# Reshaping an antibody interface against HNE_3437

Our target was the UPF0386 protein HNE_3437 from Hyphomonas neptunium.

Target sequence: MDISRAEQRILHLLAQGGRIDLVRDEAGKLTDAHCYSRDGWRYTGLDMALFRKLKRRRTIASERGQPYRITRRGLQLVRSQPDNC

Starting antibody Fv, with heavy and light chains each numbered sequentially: VH: QVQLVESGGGVVQPGRSLRLSCAASGFTLSRYDMHWVRQAPGKGLEWVAIIFAFTNVKYYADSVKGRFTISRDNSKNTLHLQMNSLRAEDTAIYYCAREDAYERSGHKVQGIDVWGQGTTVTVSS VL: QSVLTQPPSVSEAPRQRVTISCSGSSSNDGFSNVNWYQQFPGKAPKLLIYYNSKRPSGVSDRFSGSKSGTSASLAISGLQSEDEAYYYCAADEKNKIGDVFGGGTKLTVL

Structure prediction before any mutation:
Amino acid sequence: MDISRAEQRILHLLAQGGRIDLVRDEAGKLTDAHCYSRDGWRYTGLDMALFRKLKRRRTIASERGQPYRITRRGLQLVRSQPDNC
Amino acid sequence: QVQLVESGGGVVQPGRSLRLSCAASGFTLSRYDMHWVRQAPGKGLEWVAIIFAFTNVKYYADSVKGRFTISRDNSKNTLHLQMNSLRAEDTAIYYCAREDAYERSGHKVQGIDVWGQGTTVTVSS
Amino acid sequence: QSVLTQPPSVSEAPRQRVTISCSGSSSNDGFSNVNWYQQFPGKAPKLLIYYNSKRPSGVSDRFSGSKSGTSASLAISGLQSEDEAYYYCAADEKNKIGDVFGGGTKLTVL
């Protein structure tokens, strides 16, 4: 599976305890997604197109409206990269 | 106040090794993505390697994968590039570069916002 | 292989407007957000435009960027002789990990 640096970045952040929070407007419409490191630093390279791509690839998921976390498929993908330390 | 200063370049024969260093001042290296970017004489910019902020995840261009190693020494606030099995096509100016990809509040510049002056590596017989 | 194609050179008279193109190789996903770098001879590159169209502090509003699909553009209005430099676009490559630079465009002010 070929994935971009931005996808890899987000999956590694989530694998180390990060999360993706959804942002909604007053009507409840999804307007943005914010990716945070474990320590609360926001990665600025997440946009809605990339968020939808990560969902479409089933590398992230949310349970009962909770923040998005990495899936087993996402973990397997990032663990297959031998130059990650 | 923010500065990157590269060192360790020189003239070496093919097959030899060099270790480049980059001293950072005015900021904490581990908070930023750090890059090496090179430029062969009369040619364009070529990305070489990145080490991600916080996670220390590393990626390399195909042309250097298996030969070069990027690393970061947080206690000395320095970035390194270990270059093994050097080839003539590795001849270039090597830039150390900072990317601010994280924030705690508000909008921040994205992209490589701080560059060093570069250090020259010449690989010739 | 490079997936970002730039013209090797462009030229235009002073006070006119010039556009430098940057084209990706794939139309489906395109390339990610585009940055532009300015490089004078003998100097390190300098960030000129980030996130497709945003200017860092200290960059003149004569420089503007845009992106549509797989194509991005840098426009420079009110050309001045001090704008003579090399200009590089950069973005993530969809099939590789790591940044990709375009081949660079030499701007000559006539």

Every structure and every effect on binding here came from computational prediction, and none was measured.

## Aromatic contacts and the target's arginines

We began with heavy tyrosine 59 to arginine, heavy arginine 104 to methionine and light aspartate 29 to serine. The tyrosine had hydrogen-bonded to target Gln8 and His12, the arginine had rested on target Trp41, and the aspartate had no steady contact. The variant's predicted affinity decreased sharply, so we kept the starting design. No reliable bound structure emerged, and we could not single out a culprit.

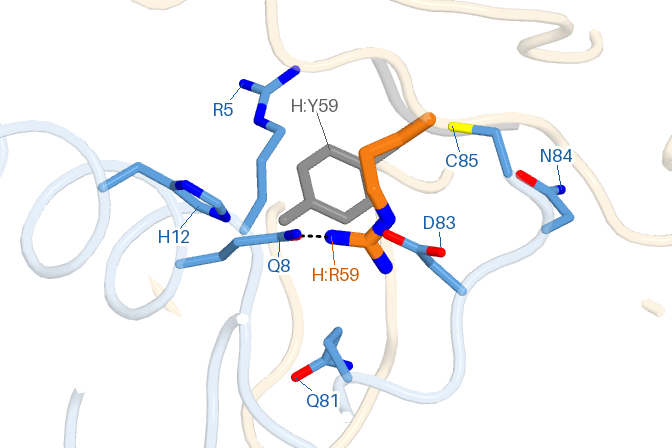
Heavy tyrosine 59 to arginine near target Arg5, Gln8 and His12, with the old side chain gray, the new one orange and the target blue. These views use one predicted model apiece and draw its polar contacts as dashes; only those that persist from model to model count as bonds in the text.

Next came heavy tyrosine 102 to leucine, replacing a ring that lay against target Leu13, Trp41, Arg42 and Tyr43. As far as predicted binding went, this change was highly detrimental, and we dropped it. The antibody could no longer be placed with confidence. Leucine is hydrophobic too, so this patch probably needed the breadth of a flat ring.

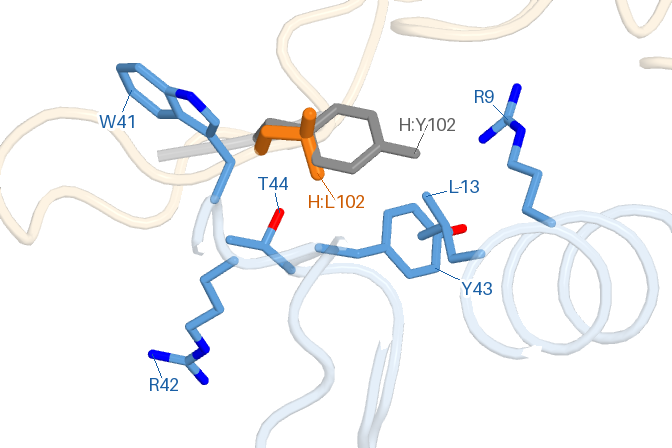
Heavy tyrosine 102 to leucine among target Leu13, Trp41, Arg42 and Tyr43.

What about heavy histidine 35 to aspartate, where the histidine only grazed target Arg5? The prediction seemed to leave affinity lower, so the histidine stayed. An acid near an arginine sounds attractive, but no dependable arrangement emerged. Target Arg5 already paired with heavy Glu99, light Asp92 and light Asp99, so another acid may have crowded the site with negative charge.

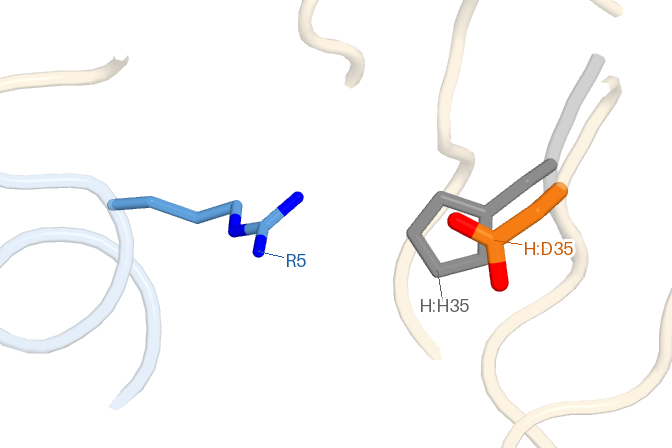
Heavy histidine 35 to aspartate beside target Arg5.

Then came heavy phenylalanine 54 to leucine, heavy threonine 55 to glutamate and light glycine 98 to isoleucine. On the target, the phenylalanine had touched Trp41, the threonine Leu13 and Gln16, and the glycine, faintly, Arg5. With these changes, the modelled hold loosened greatly, and none was kept. The structure was too uncertain to interpret, though losing a ring or putting charge beside a leucine could each have hurt.

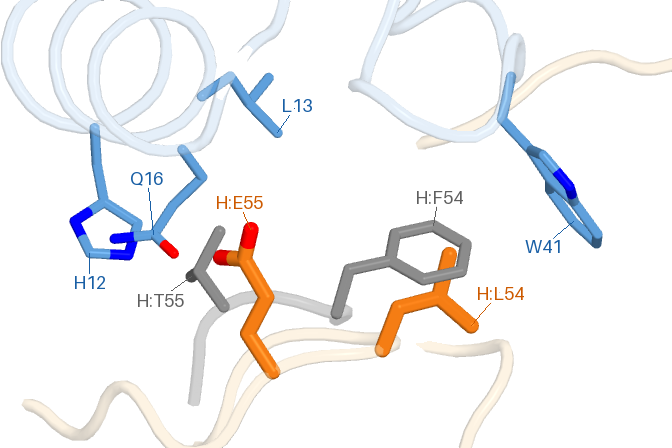
Heavy threonine 55 to glutamate and phenylalanine 54 to leucine near target Leu13, Gln16 and Trp41.

Another variant combined heavy tyrosine 59 to glutamine, heavy glutamate 103 to lysine and light aspartate 99 to lysine. The tyrosine had bonded to target Gln8 and His12, while the acids had formed salt bridges with target Arg42 and Arg5, respectively. With this trio, predicted binding weakened severely, leaving the starting design in place. There was no trustworthy complex to inspect, but turning both attractions into repulsions was a plausible cause.

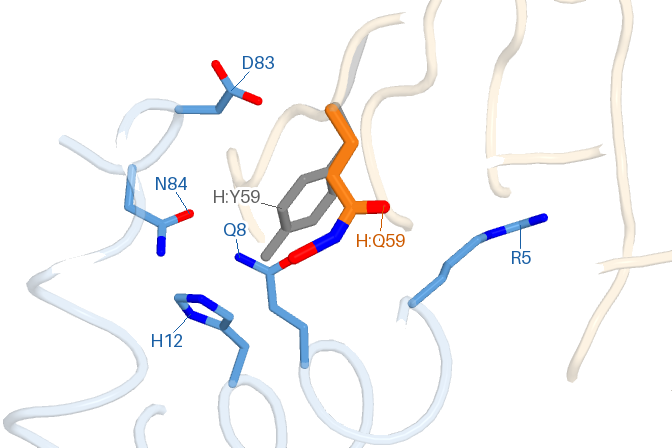
Heavy tyrosine 59 to glutamine near target Arg5, Gln8 and His12.

## The target's helix and neighboring strand

Now consider heavy phenylalanine 52 to tryptophan, in CDR-H2, where the old ring leaned on Arg5 and Arg9 of the target's helix. With this change, the modelled antibody appeared to bind far more tightly, and it became the best design so far. The tryptophan kept both contacts and reached target Gln8. Hydrogen bonds also appeared from heavy Tyr102 to target Arg9 and from the light Gly98 backbone to target Arg5. The larger ring probably covered the helix better and helped its neighbors settle.

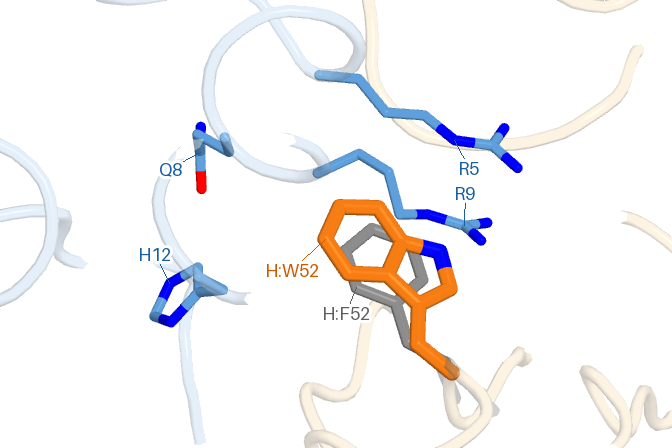
Heavy phenylalanine 52 to tryptophan against target Arg5, Gln8, Arg9 and His12.

On that background we tried heavy tyrosine 102 to phenylalanine, at the residue that now bonded to target Arg9. The variant's predicted affinity was roughly maintained, and we did not adopt it. The ring kept its packing, although that bond disappeared and some other helix contacts shifted. Set beside the leucine result, this suggested that the ring mattered much more than its hydroxyl.

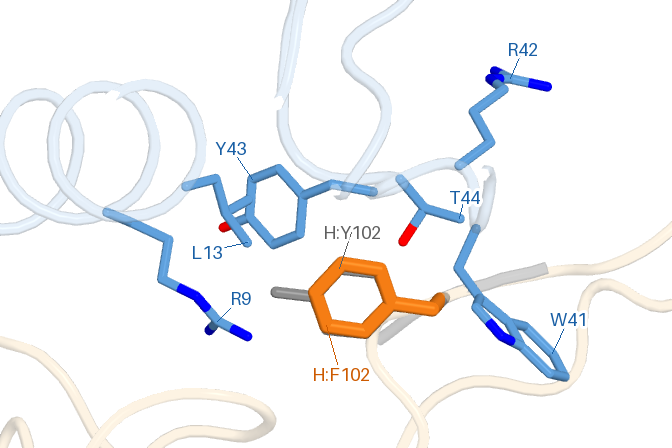
Heavy tyrosine 102 to phenylalanine among target Arg9, Leu13, Trp41 and Tyr43.

Next were heavy tryptophan 52 to phenylalanine, heavy valine 57 to tryptophan and light aspartate 99 to leucine. On the target, the old tryptophan had covered Arg5, Gln8 and Arg9, the valine had touched His12, and the aspartate had paired with Arg5. For computed binding, the combination was very detrimental, and we discarded it. No convincing complex formed. Undoing the earlier gain probably contributed, perhaps alongside crowding and the missing salt bridge.

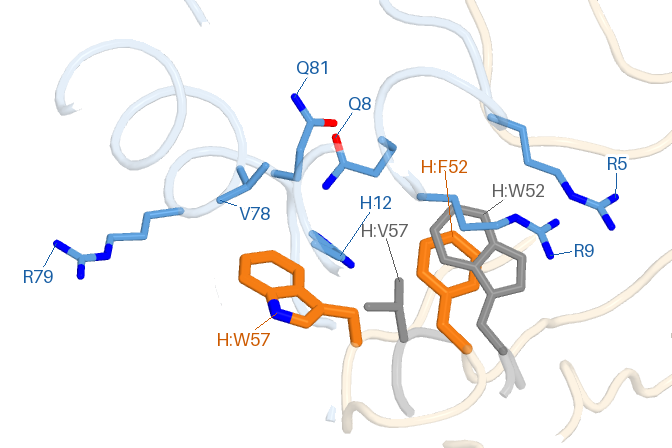
Heavy valine 57 to tryptophan and tryptophan 52 to phenylalanine near target Arg5, Gln8, Arg9 and His12.

The following variant changed heavy valine 57 to asparagine, heavy tyrosine 102 to valine and heavy arginine 104 to tryptophan. Their target partners had been, respectively, His12, the patch around Leu13 and Tyr43, and Trp41 with the Asp39 backbone. It would seem that this left predicted affinity far lower, so we moved on without it. The new contacts were uncertain, but losing the ring at heavy position 102 was again a reasonable suspect.

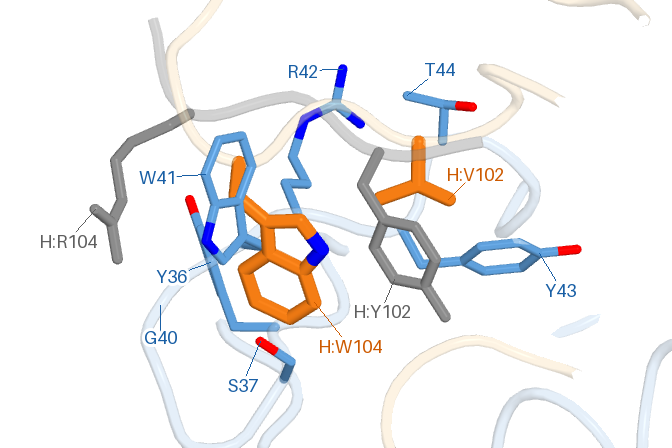
Heavy tyrosine 102 to valine and arginine 104 to tryptophan, laid onto the earlier design's pose near target Trp41, Arg42 and Tyr43.

We then saw heavy arginine 104 to tryptophan alone, replacing the residue that lay on target Trp41 and bonded to the target Asp39 backbone. With it, the predicted hold loosened, and the arginine stayed. The tryptophan still met target Trp41, but the hydrogen bond vanished, and heavy Gln110 let go of target Thr44. Aromatic packing apparently could not replace those polar contacts.

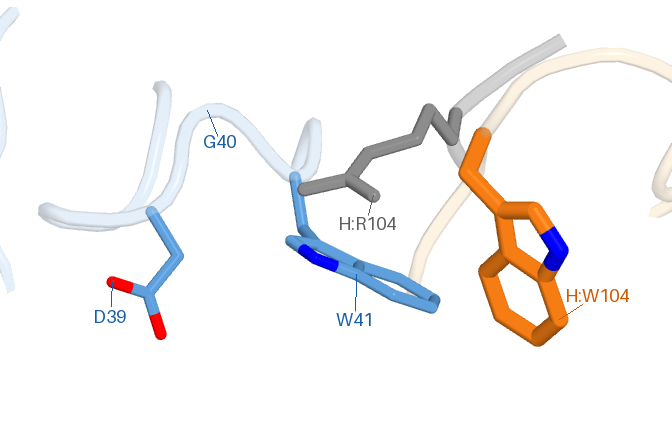
Heavy arginine 104 to tryptophan beside target Asp39, Gly40 and Trp41.

## Around target Tyr43, Thr44 and the C-terminal tail

Now take heavy arginine 31 to phenylalanine, heavy alanine 101 to valine and heavy tyrosine 102 to phenylalanine. On the target, the arginine had touched Trp41, the alanine had met Tyr43 and made backbone bonds with Thr44, and the tyrosine had filled its patch while bonding to Arg9. With these changes, predicted binding improved, giving a new best design so far.

The replacements kept those contacts except the bond to target Arg9. Elsewhere, heavy Lys58 and Tyr60 engaged target Asn84 and Cys85, while heavy Phe54 and Thr55 lost some packing. Because heavy Phe102 had been neutral alone, the gain probably involved the other changes, though we could not separate them.

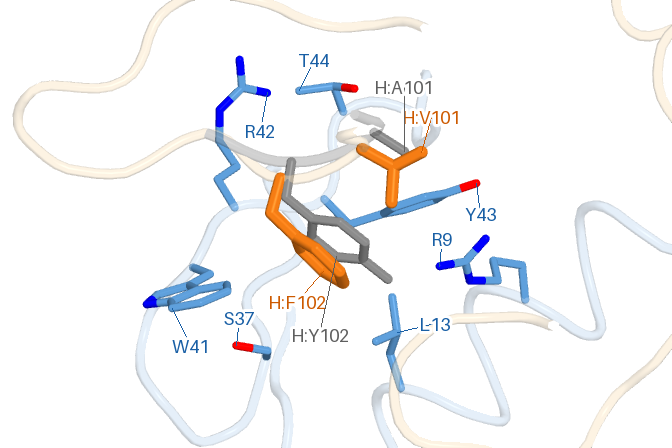
Heavy tyrosine 102 to phenylalanine and alanine 101 to valine along target Trp41 through Thr44.

From there we tried heavy valine 57 to threonine, light tyrosine 51 to tryptophan and light glycine 98 to leucine. The valine had contacted target His12, the tyrosine had hydrogen-bonded to target Thr44, and the glycine had brushed target Arg5. The modelled antibody appeared to bind about as tightly, and the changes were not retained. The threonine skimmed target Asp83, the tryptophan rested on target Thr44, and the leucine stayed marginal. New packing may have offset the lost contacts.

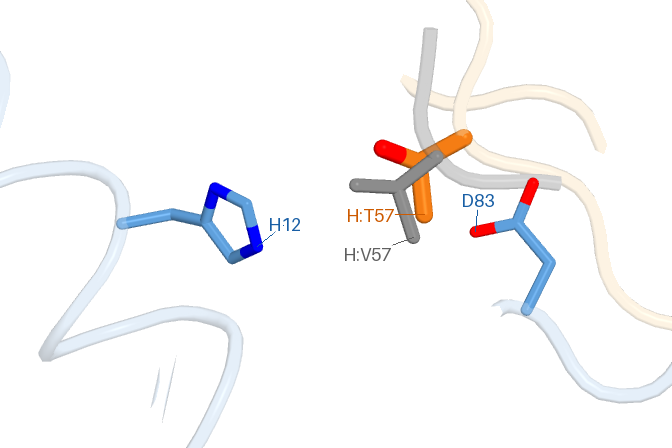
Heavy valine 57 to threonine near target His12 and Asp83.

Next came heavy valine 57 to alanine, heavy tyrosine 59 to tryptophan and light tyrosine 51 to arginine. The valine had met target His12, the heavy tyrosine target Arg5, Gln8 and Asn84, and the light tyrosine target Thr44. This variant's computed affinity was essentially maintained, so the best design so far stood. The tryptophan lay against target Gln8 and Asn84, while the alanine and arginine made only glancing contacts, suggesting some tolerance at these positions.

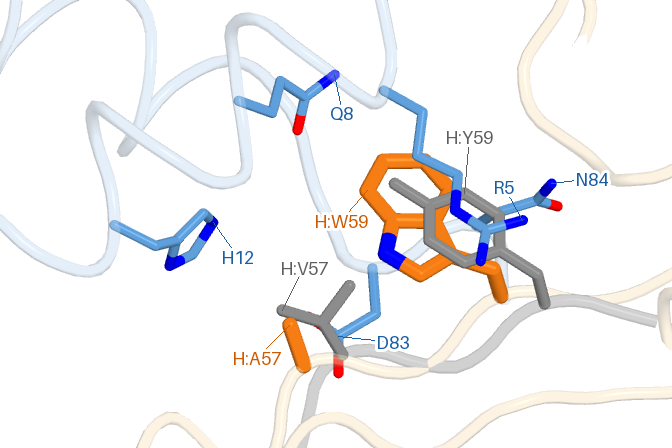
Heavy tyrosine 59 to tryptophan and valine 57 to alanine near target Gln8, His12, Asp83 and Asn84.

Another variant brought heavy aspartate 33 to tyrosine, heavy valine 101 to arginine and light isoleucine 97 to leucine. The aspartate had formed a salt bridge with target Arg9, the valine had engaged target Tyr43 and Thr44, and the isoleucine had touched target Arg5. As far as predicted binding went, the set was beneficial, and we carried it forward.

The arginine kept the valine's contacts and lay against target Arg9 despite their like charges, while the tyrosine and leucine hardly reached the target. Those contacts did not explain the gain. Added packing elsewhere may have helped, with heavy Tyr32 on target Trp41 and heavy Phe54 on target Leu13 and Ser37.

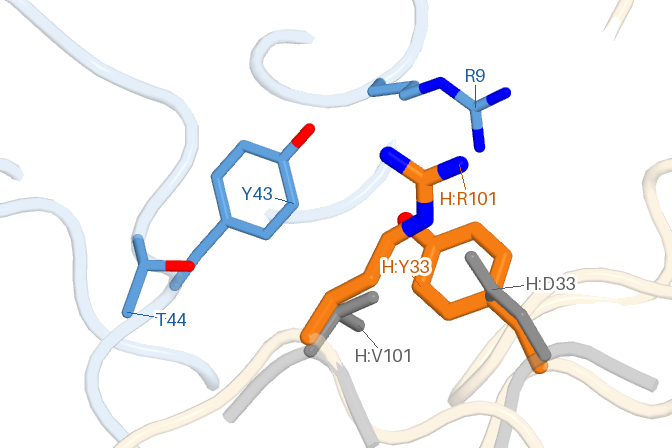
Heavy valine 101 to arginine and aspartate 33 to tyrosine beside target Arg9, Tyr43 and Thr44.

We then tried heavy phenylalanine 31 to proline, heavy tyrosine 59 to glycine and light tyrosine 51 to leucine. On the target, the first ring had touched Asp39 and Trp41, the second Gln8 and Asn84, and the third Thr44. This seemed to leave predicted affinity lower, and we set it aside. The proline kept only target Trp41, the glycine scarcely reached target Asn84, and the leucine had no steady partner. Removing these rings together probably thinned the interface too much.

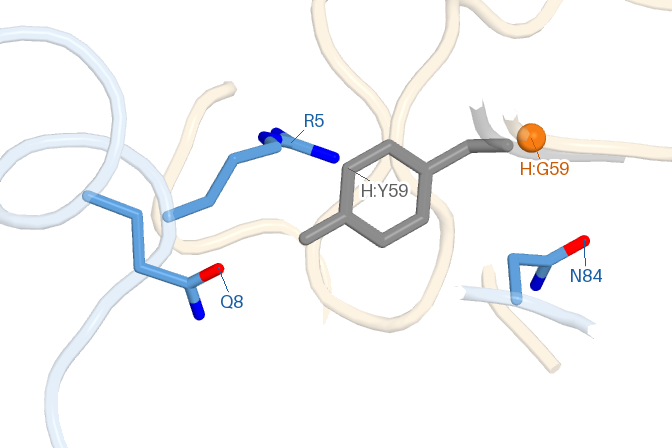
Heavy tyrosine 59 to glycine near target Arg5, Gln8 and Asn84.

## The interface as a whole

The best design overall carried heavy Phe31, Tyr33, Trp52, Arg101 and Phe102, plus light Leu97. It had a confidently modelled interface and was predicted to bind far better than the start.

Final sequence: VH: QVQLVESGGGVVQPGRSLRLSCAASGFTLSFYYMHWVRQAPGKGLEWVAIIWAFTNVKYYADSVKGRFTISRDNSKNTLHLQMNSLRAEDTAIYYCAREDRFERSGHKVQGIDVWGQGTTVTVSS VL: QSVLTQPPSVSEAPRQRVTISCSGSSSNDGFSNVNWYQQFPGKAPKLLIYYNSKRPSGVSDRFSGSKSGTSASLAISGLQSEDEAYYYCAADEKNKLGDVFGGGTKLTVL

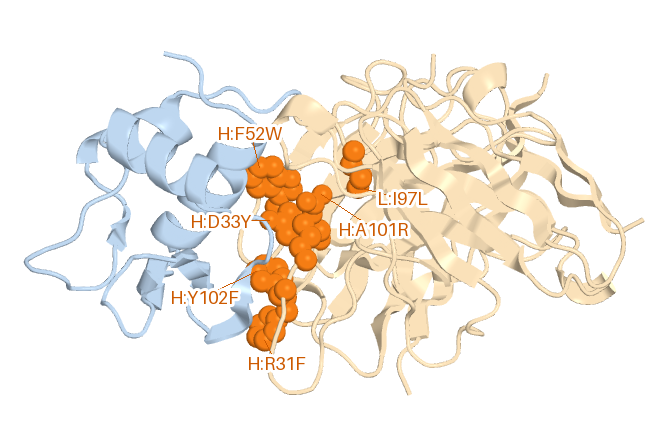
The whole final complex, with the target pale blue, the antibody pale orange and side chains that differ from the start as orange spheres.

So what did this target want? Above all, the predictions favored broad aromatic side chains: tryptophan at heavy 52 against the helix, and phenylalanine or tyrosine at heavy 102 between helix and strand. They also preferred arginine to tryptophan at heavy 104, beside target Trp41. The best design surrounded that target residue with rings at heavy 31, 32 and 54, and held target Thr44 and Arg42 through backbone bonds from heavy 101 and 103. Heavy 57 tolerated small side chains, and heavy 59 another aromatic.

The predictions argued against an aliphatic residue at heavy 102 or aspartate at heavy 35. With less certainty, since those changes came in groups, they also favored keeping the acids at heavy 103 and light 99, and avoiding the loss of several outer rings at once.